# Fitting a minibinder to an NYN domain-containing protein

A phenylalanine on one of the target's helices marked the middle of this site, with hydrophobic neighbors on one side and a polar loop on the other. The target was an NYN domain-containing protein from Oscillatoriales, and the binder was a helical minibinder of 63 residues. All structures and binding effects described here were computed, not measured.

Target sequence: MNTHKYQSKNSQELKAIFWDYENVPQFNIASDLLKFSHQRGNVGASNAYSCNLDKKAKNHLQKQGFECIQVENPNKKNKNAVDFQIAIDCFKPIKTNSYPDEIILVTGDCYSLIVQENLKSENRKLIVFARRGSDCHSLKKEVDEFYYIDELPKLVINWGAETLPTDSYISYEEAVKCLIEAIQTASKSGKSTTIGLIAKLMCNNSKFPNYKNVSSIRKPDGSKFSKFTKFIDRVIEKGIIRKINQEIILVDEMKPN

Starting binder: MTKEEIKKEMKDIIDEASKSDNKAMRNFADWMEGILEKQEDDDVELYYKKFKKLFNLMKERSQ

A model of the two together, with the target as the first chain:
């Protein structure tokens, strides 16, 4: 039964993302998964499951807001360890002590059919993202919505076009990367790395479209910086940059490596 | 429990689930049959606890 008021249908719904990282080991899709999920409602859980998650992937996923769940697999003999854990978690309330209205399950494995049937009986929805060529044959016909991972950029493109910058934000760590690139750009151009020029270059960097100004930055606790200089002071405290004679300099440029 | 006792209990659960009126239980049976076909006897103990937990959760939710 379709409703003609689809905006109100999705605005209050609770979502949870359960990501089988063993099946879909592509941490770079994390941002698009979150954008897709936020288009549909409130994201109450974002979990990524692995038996052995490398440091780069773990750091990236955590910076995006994913909880990285280490699944025990003694002697690496349980080829379905992640599958069982995800299936179990889909039947339990998430951390807010609520059951999600929609589950976004990132796997092509057939155990997702078990999740589908139980969610359907409770009037809840399953959305599956799978790698092309590794999906279970019947999965596409059985789940409420099915997408291939390579379709994900297309699914979120209207979000970016219709979402005005006022709701955009980036993590502190992404803002630090943006800052480093601004300093490098200014130095390569032979310009002074003054705070004003750096602030301008950060705003104009197309690699970081969610950075509009310092108020776009979210600290790990969700709070904001009141002034750009406060952000710079924090990065100085962390030892990443120094301020010398009104210029901002990268500390890493002074190391032998 | 011995590995033979675990396998017997898992097979009994799979048989029960395969005859269920609940499609989710039948899908569970199919999934578990596939796992047992691929797993060596030594691996069955690694799955047993989570297998049982999931089956019990599904039974509770289907009532």
């Amino acid at each position: 039964m379709n409703t003609h008021k689809y905006q109100s249908k999705n605005s209050q719904e609770l979502k949870a993302i359960f990501w089988d990282y063993e099946n879909v080991p592509q941490f770079n899709i994390a941002s698009d998964l979150l954008k897709f999920s936020h288009q549909r409602g409130n994201v109450g859980a974002s979990n990524a499951y692995s038996c052995n998650l490398d440091k780069k992937a773990k750091n990236h996923l955590q910076k995006q807001g994913f909880e990285c769940i280490q699944v025990e697999n003694p002697n690496k003999k349980n080829k379905n360890a992640v599958d069982f854990q995800i299936a179990i978690d889909c039947f339990k309330p998430i951390k807010t002590n609520s059951y999600p209205d929609e589950i976004i399950l990132v796997t092509g494995d057939c155990y997702s059919l078990i999740v589908q049937e139980n969610l359907k009986s409770e009037n809840r929805k399953l959305i599956v993202f799978a790698r092309r060529g590794s999906d279970c044959h019947s999965l596409k016909k059985e789940v409420d919505e099915f997408y291939y991972i390579d379709e994900l950029p297309k699914l979120v493109i209207n979000w970016g076009a219709e979402t005005l910058p006022t709701d955009s934000y980036i993590s502190y760590e992404e803002a630090v990367k943006c800052l480093i690139e601004a300093i490098q750009t200014a130095s390569k151009s032979g310009k002074s790395t003054t705070i004003g020029l750096i602030a301008k270059l950060m705003c104009n960097n197309s690699k970081f479209p969610n950075y509009k100004n310092v108020s776009s930055i979210r600290k790990p606790d969700g709070s904001k910086f009141s002034k750009f200089t406060k952000f710079i002071d924090r990065v100085i405290e962390k030892g990443i940059i120094r301020k010398i004679n009104q210029e901002i300099i990268l500390v890493d440029e002074m190391k032998p490596n | 429990m011995t590995k033979e006792e675990i396998k017997k209990e898992m097979k009994d659960i799979i048989d029960e689930a395969s005859k269920s009126d609940n499609k989710a239980m039948r899908n569970f049976a199919d999934w578990m049959e596939g796992i047992l076909e691929k797993q060596e006897d030594d691996d069955v103990e690694l799955y047993y606890k989570k297998f049982k937990k999931l089956f019990n959760l599904m039974k509770e939710r289907s009532q």

That phenylalanine, Phe84, met the binder's Trp31, Met32 and Ile35 from helix 2, and Tyr47, Lys50 and Phe51 from helix 3. Residues numbered above 63 belong to the target, and the rest mentioned here to the binder. Each variant was built on and compared with the reference, the best design up to that point.

## K23Q/L54Y

K23Q/L54Y ranked lower than the start. Lys23 had formed a salt bridge with the target's Glu142, and Leu54 had rested against Ala87 and Ile88. Losing the charge or crowding that hydrophobic patch could have been responsible, but the variant could not be placed reliably.

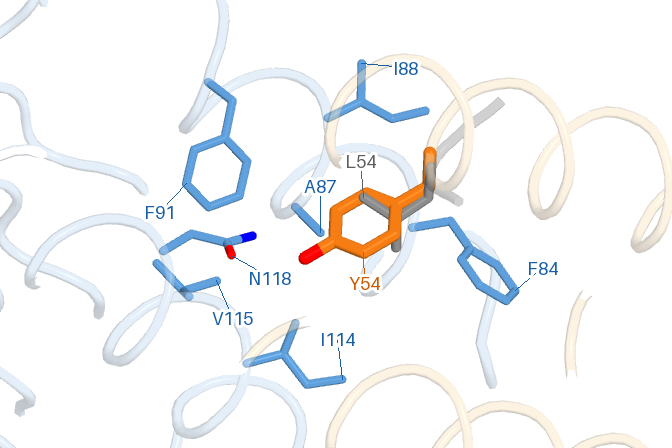
L54Y near target Ala87, Ile88 and Phe91, with the old side chain gray, the new one orange and target residues blue. Dashes in these pictures mark polar contacts in a single prediction; the discussion ignores those that don't recur across predictions.

## L57V

L57V was expected to be a weaker binder. Leu57, on helix 3, had leaned on the target's Ile88. Shorter, β-branched valine may have fallen short of it, though the modelled complex was too uncertain to tell.

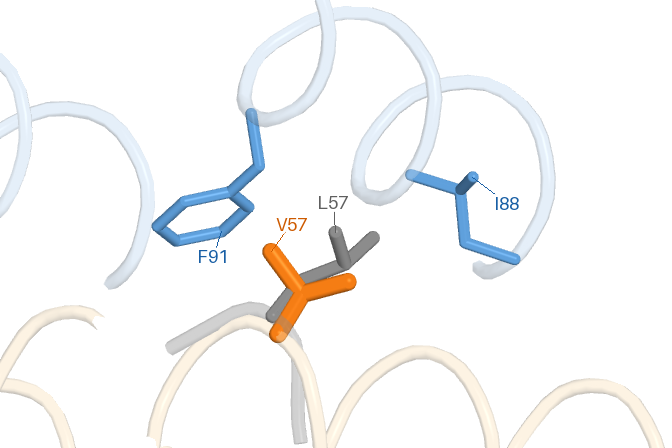
L57V beside target Ile88 and Phe91.

## W31V/R61Y

W31V/R61Y brought a predicted loss. Trp31 had covered the target's Asp83, Phe84, Tyr111 and Ile114, while Arg61 had paired with Glu122 and hydrogen-bonded to the Phe91 backbone. A broad ring and a charge disappeared together, and no dependable arrangement emerged to separate their effects.

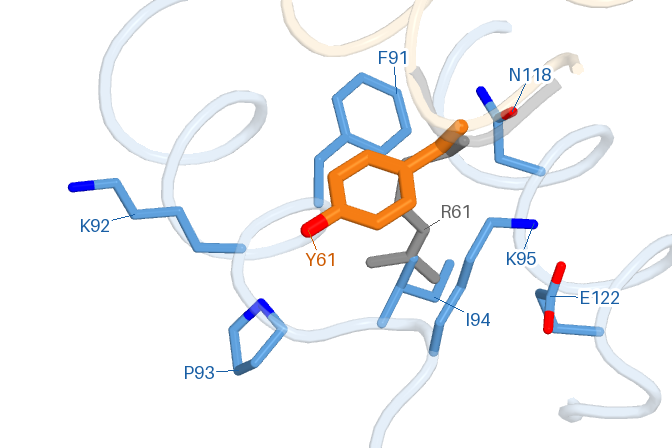
R61Y near target Phe91, Asn118 and Glu122.

## K53E

K53E was expected to be a much stronger binder and became the reference. Lys53 had lain against the target's Ile88, close to the like charge of Lys92. Glutamate kept the Ile88 contact and formed a salt bridge with Lys92, which Leu57 now touched too. Turning repulsion into attraction was the likely cause.

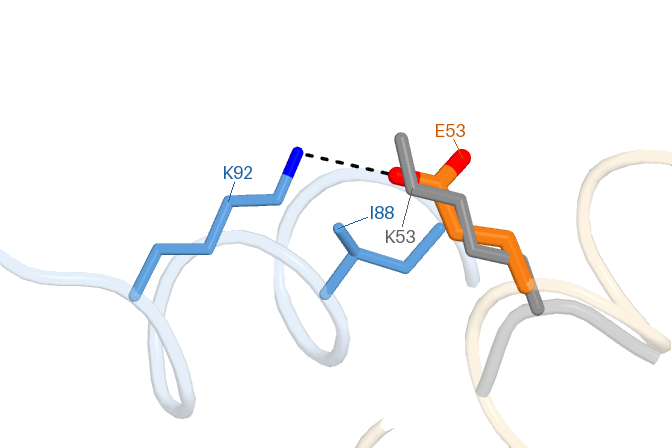
K53E beside target Ile88 and Lys92.

## D43N

D43N left the ranking about unchanged and was not kept. Asp43, on helix 3, had touched Lys77 in the target's loop. Asparagine added a hydrogen bond to that residue's backbone, perhaps only offsetting the loss of a negative charge near a lysine.

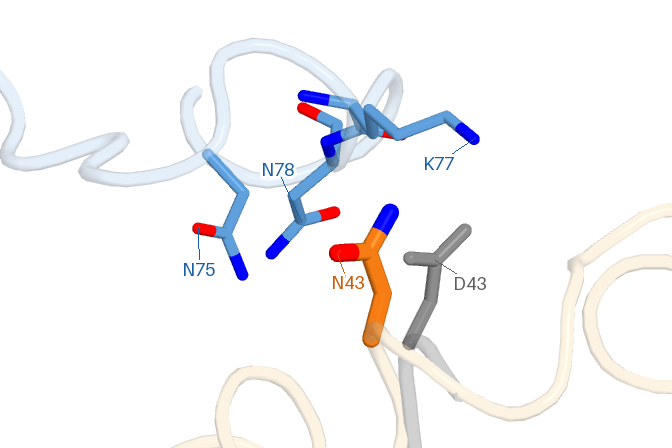
D43N near target Asn75, Lys77 and Asn78.

## F28Y/L46Y

F28Y/L46Y ranked lower. Phe28 had pressed against the target's Ile114, which the more polar tyrosine only grazed. Tyr46 settled on Asn78 and Ala81, where leucine had merely brushed Pro74 and Asn78. Meanwhile Asp43 left Lys77 and Lys50 left Ile88, so the new packing may have come at the expense of the old.

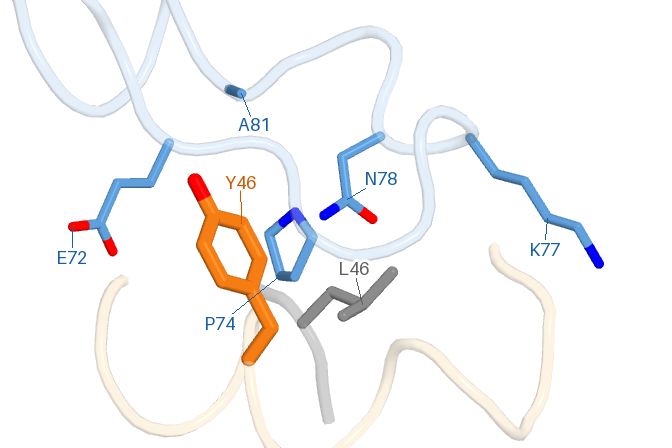
L46Y near target Pro74, Asn78 and Ala81.

## A24Y/M32Y

A24Y/M32Y produced a large predicted loss. On helix 2, Ala24 had sat against the target's Glu117 and Met32 against Phe84. Either new ring might have been too bulky, but there was no trustworthy model to inspect.

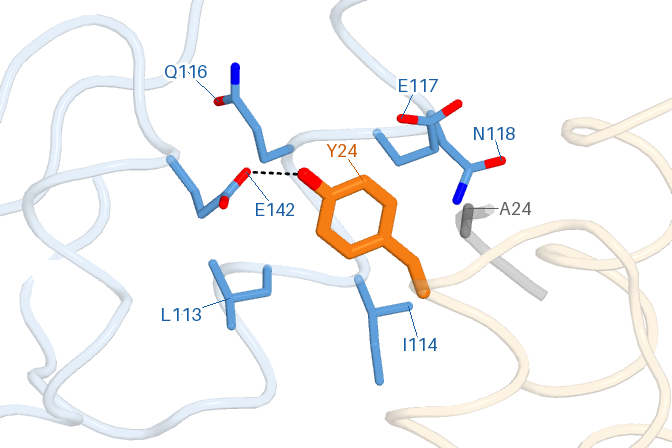
A24Y near target Ile114, Glu117 and Asn118.

## D42E/L46V

D42E/L46V made no clear difference to predicted binding. Asp42's salt bridge with the target's Lys77 faded to a glancing contact, while Val46 rested on Asn78 more firmly than leucine had. These changes may have cancelled, or neither mattered much.

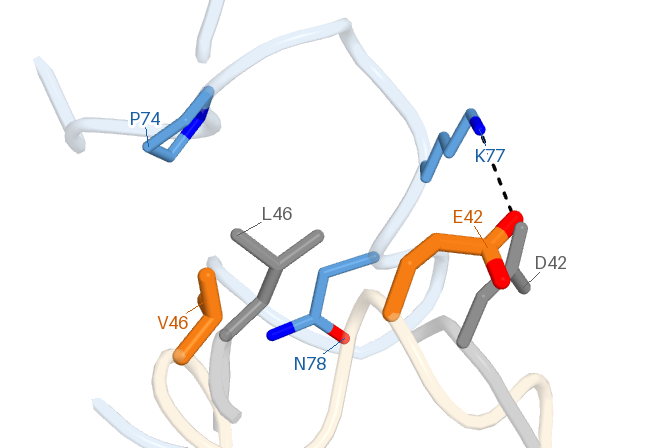
D42E/L46V near target Pro74, Lys77 and Asn78.

## K23N/E53V

K23N/E53V ranked far lower. In the reference, Lys23 had paired with the target's Glu117 and Glu142, and Glu53 with Lys92. Neutral side chains could not make those salt bridges, a plausible explanation, although the variant's position on the target was unresolved.

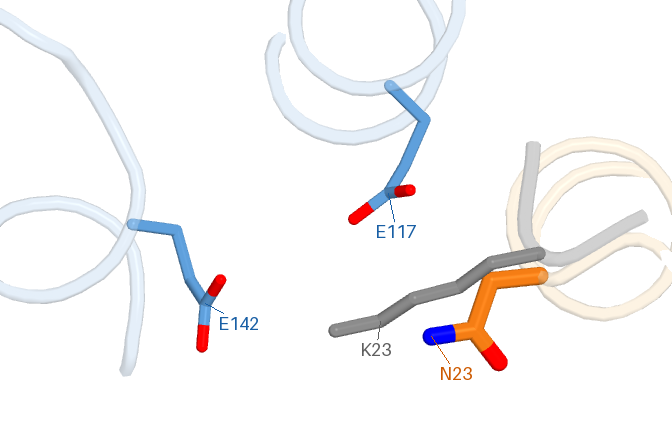
K23N near target Glu117 and Glu142.

## M32D

M32D ranked about level with the reference and was set aside. Aspartate still touched the target's Phe84. Elsewhere, Glu40 paired with Lys77 and Asp43 bonded to Asn75, while Ala24, Phe28 and Tyr47 lost packing. The contacts did not clearly explain why a charge was tolerated beside the ring.

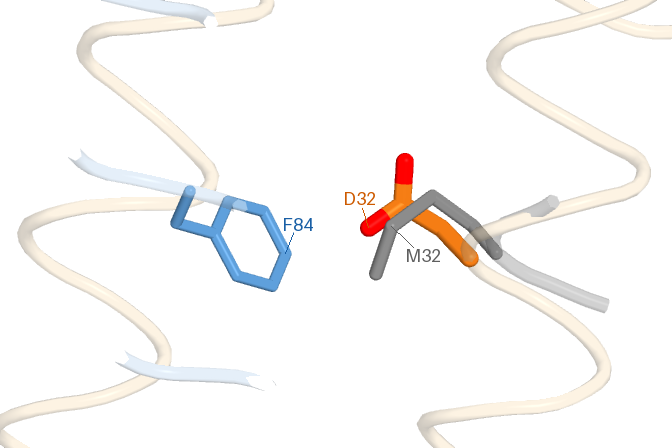
M32D beside target Phe84.

## D43N/Y47N

D43N/Y47N gave a predicted gain and was carried forward. Asn43 moved from the target's Lys77 to touch Asn78 and hydrogen-bond to Asn75. Tyr47 had lain against Asn78 and Phe84; Asn47 kept the Phe84 contact and hydrogen-bonded to Asn78. Trp31 also reached Ala87, while Arg61 lost its bond to the Phe91 backbone.

Small amides can both donate and accept hydrogen bonds, which may have suited this asparagine-rich loop. Since D43N alone had changed little, the gain probably needed Y47N, alone or in combination.

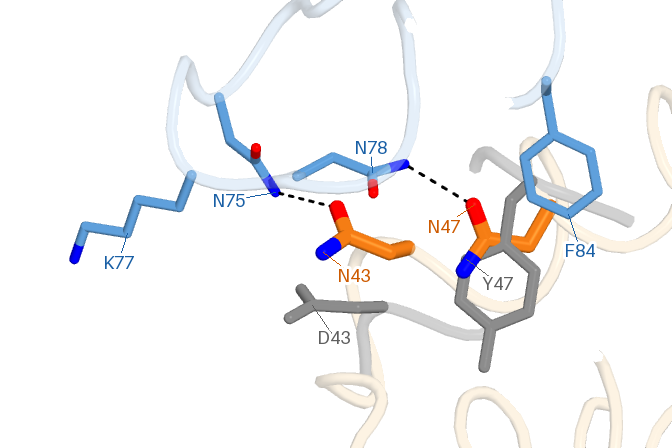
D43N/Y47N near target Asn75, Asn78 and Phe84.

## K50D/L57V

K50D/L57V was expected to be a far weaker binder. Lys50 had stretched across the target's Phe84 and Ile88 and hydrogen-bonded to Gln85, whereas aspartate reached only Phe84. Leu57 had touched Ile88, Phe91 and Lys92, whereas valine kept only Phe91. Both shorter side chains thus withdrew from Ile88, echoing the predicted loss from L57V alone.

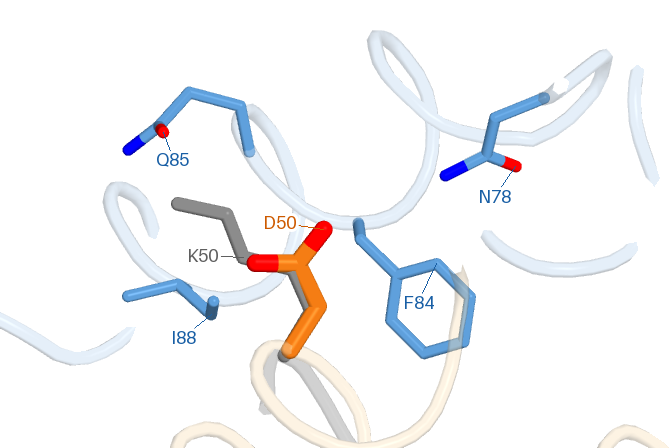
K50D near target Phe84, Gln85 and Ile88.

## D42E

With D42E, the ranking stayed essentially where it was. Asp42 now only skimmed the target's Asn75, and the longer glutamate lay against it. That extra contact at the edge apparently added little.

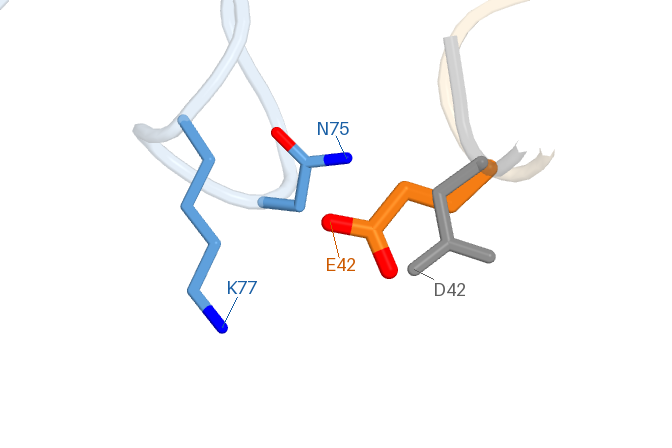
D42E near target Asn75 and Lys77.

## N27A/D42E

N27A/D42E was likewise predicted to be neutral, and the reference stood. Asn27, on helix 2, had hovered by the target's Leu113, Ile114 and Glu117. Alanine's methyl group nestled against Ile114, and Glu42 again met Asn75, without evident benefit.

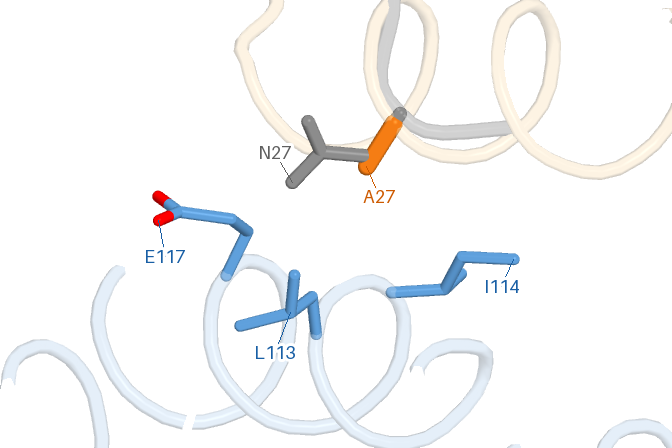
N27A near target Leu113, Ile114 and Glu117.

## E53F/R61A

E53F/R61A resulted in a predicted loss. Phe53 stayed on the target's Ile88 but could not pair with Lys92. Ala61 touched Phe91 and made a backbone hydrogen bond to Asn118, but gave up arginine's salt bridge with Glu122 and hydrogen bond to Tyr99. Lys23 and Phe28 also lost contacts. Nonpolar packing seemed a poor substitute for the charged pairs.

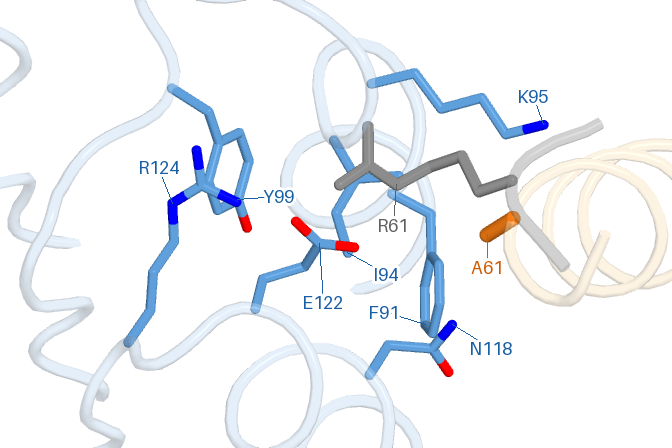
R61A near target Phe91, Tyr99 and Glu122.

## E53Y/L57A

E53Y/L57A ranked much lower. Tyr53 kept the target's Ile88 but lost the Lys92 salt bridge, Ala57 made no lasting contact, and Arg61 came away from Tyr99. This fitted earlier signs that position 53 favored an acid and position 57 needed leucine's reach.

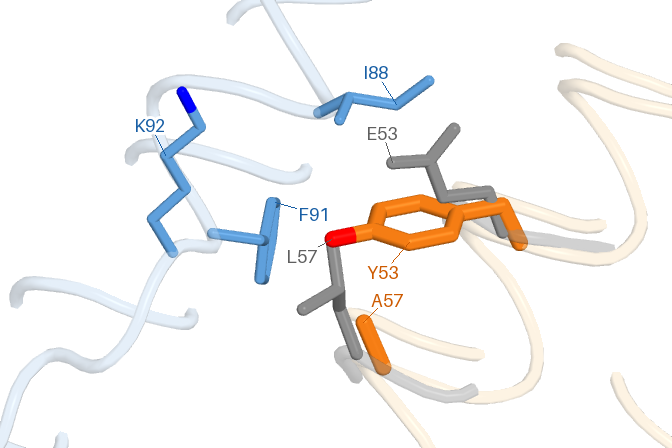
E53Y/L57A near target Ile88, Phe91 and Lys92.

## W31N

W31N was expected to be a weaker binder. Tryptophan had spanned the target's Asp83, Phe84, Ala87, Tyr111 and Ile114, and asparagine retained only Ile114. A new hydrogen bond from Ser62 to Asn118 apparently could not make up for the uncovered surface.

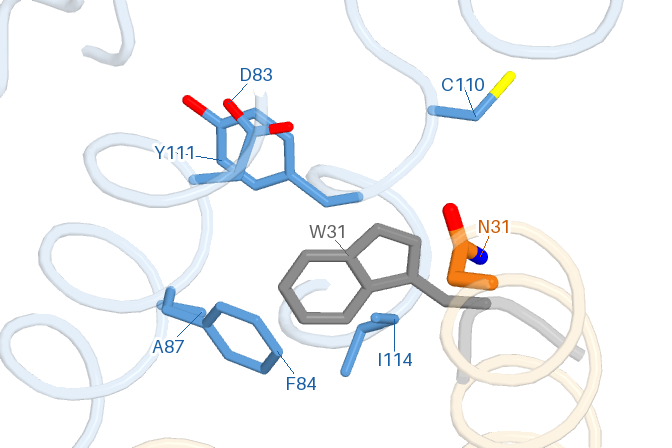
W31N near target Phe84, Tyr111 and Ile114.

## N27A/L46H

N27A/L46H ranked higher and became the reference. Ala27 again rested on the target's Ile114. Leu46 had been touching Glu72; histidine kept that contact, added Pro74, and hydrogen-bonded to Asn78 and the Glu72 backbone. Asp42's backbone bonded to Asn75 and Arg61 regained its Phe91 backbone bond, although Lys23 lost its salt bridges.

Because N27A had been neutral alongside D42E, histidine was the likelier contributor, though it was never tried alone. Its compact ring, with hydrogen-bonding nitrogens, may have fitted the loop better than leucine, valine or tyrosine.

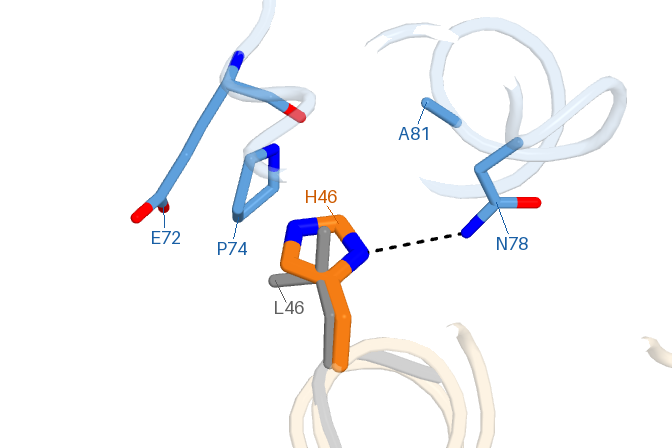
L46H near target Glu72, Pro74 and Asn78.

## The resulting design

The best design overall carried N27A/D43N/L46H/Y47N/K53E. It ranked far higher than the start, and its interface was predicted with confidence.

Final binder: MTKEEIKKEMKDIIDEASKSDNKAMRAFADWMEGILEKQEDDNVEHNYKKFKELFNLMKERSQ

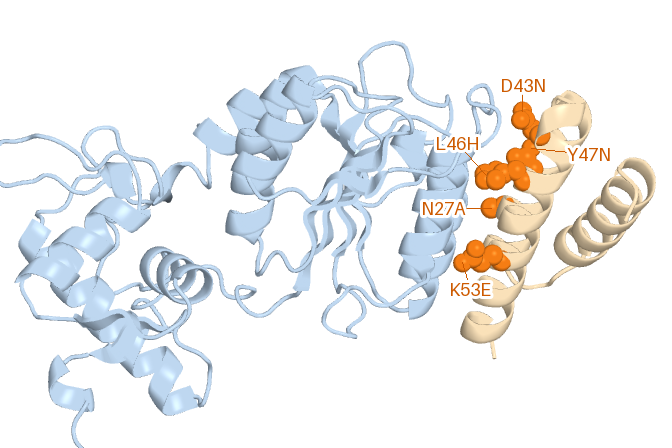
The final complex, with the target pale blue, the binder pale orange and side chains that differ from the start as orange spheres.

## What this target wants from a binder

The predictions favored broad nonpolar cover over the target's Phe84, Ile88, Phe91 and Ile114. The binder's Trp31 and Leu57 had the clearest support, since shrinking either alone gave a predicted loss. Phe28, Leu54 and the long Lys50 looked worth keeping, though they were changed only in pairs.

Around that core, the predictions favored complementary charges, above all an acid at binder position 53 facing the target's Lys92 and, less certainly, Arg61 facing Glu122. Along the target loop from Glu72 to Asn78, they favored compact hydrogen-bonding side chains: Asn43, His46 and Asn47.

The changes to avoid were shortening positions 31 or 57, placing a positive or uncharged side chain at 53 and, on evidence from paired mutations only, adding tyrosines to the interface. Positions 32 and 42 tolerated acidic replacements but showed no predicted gain from them.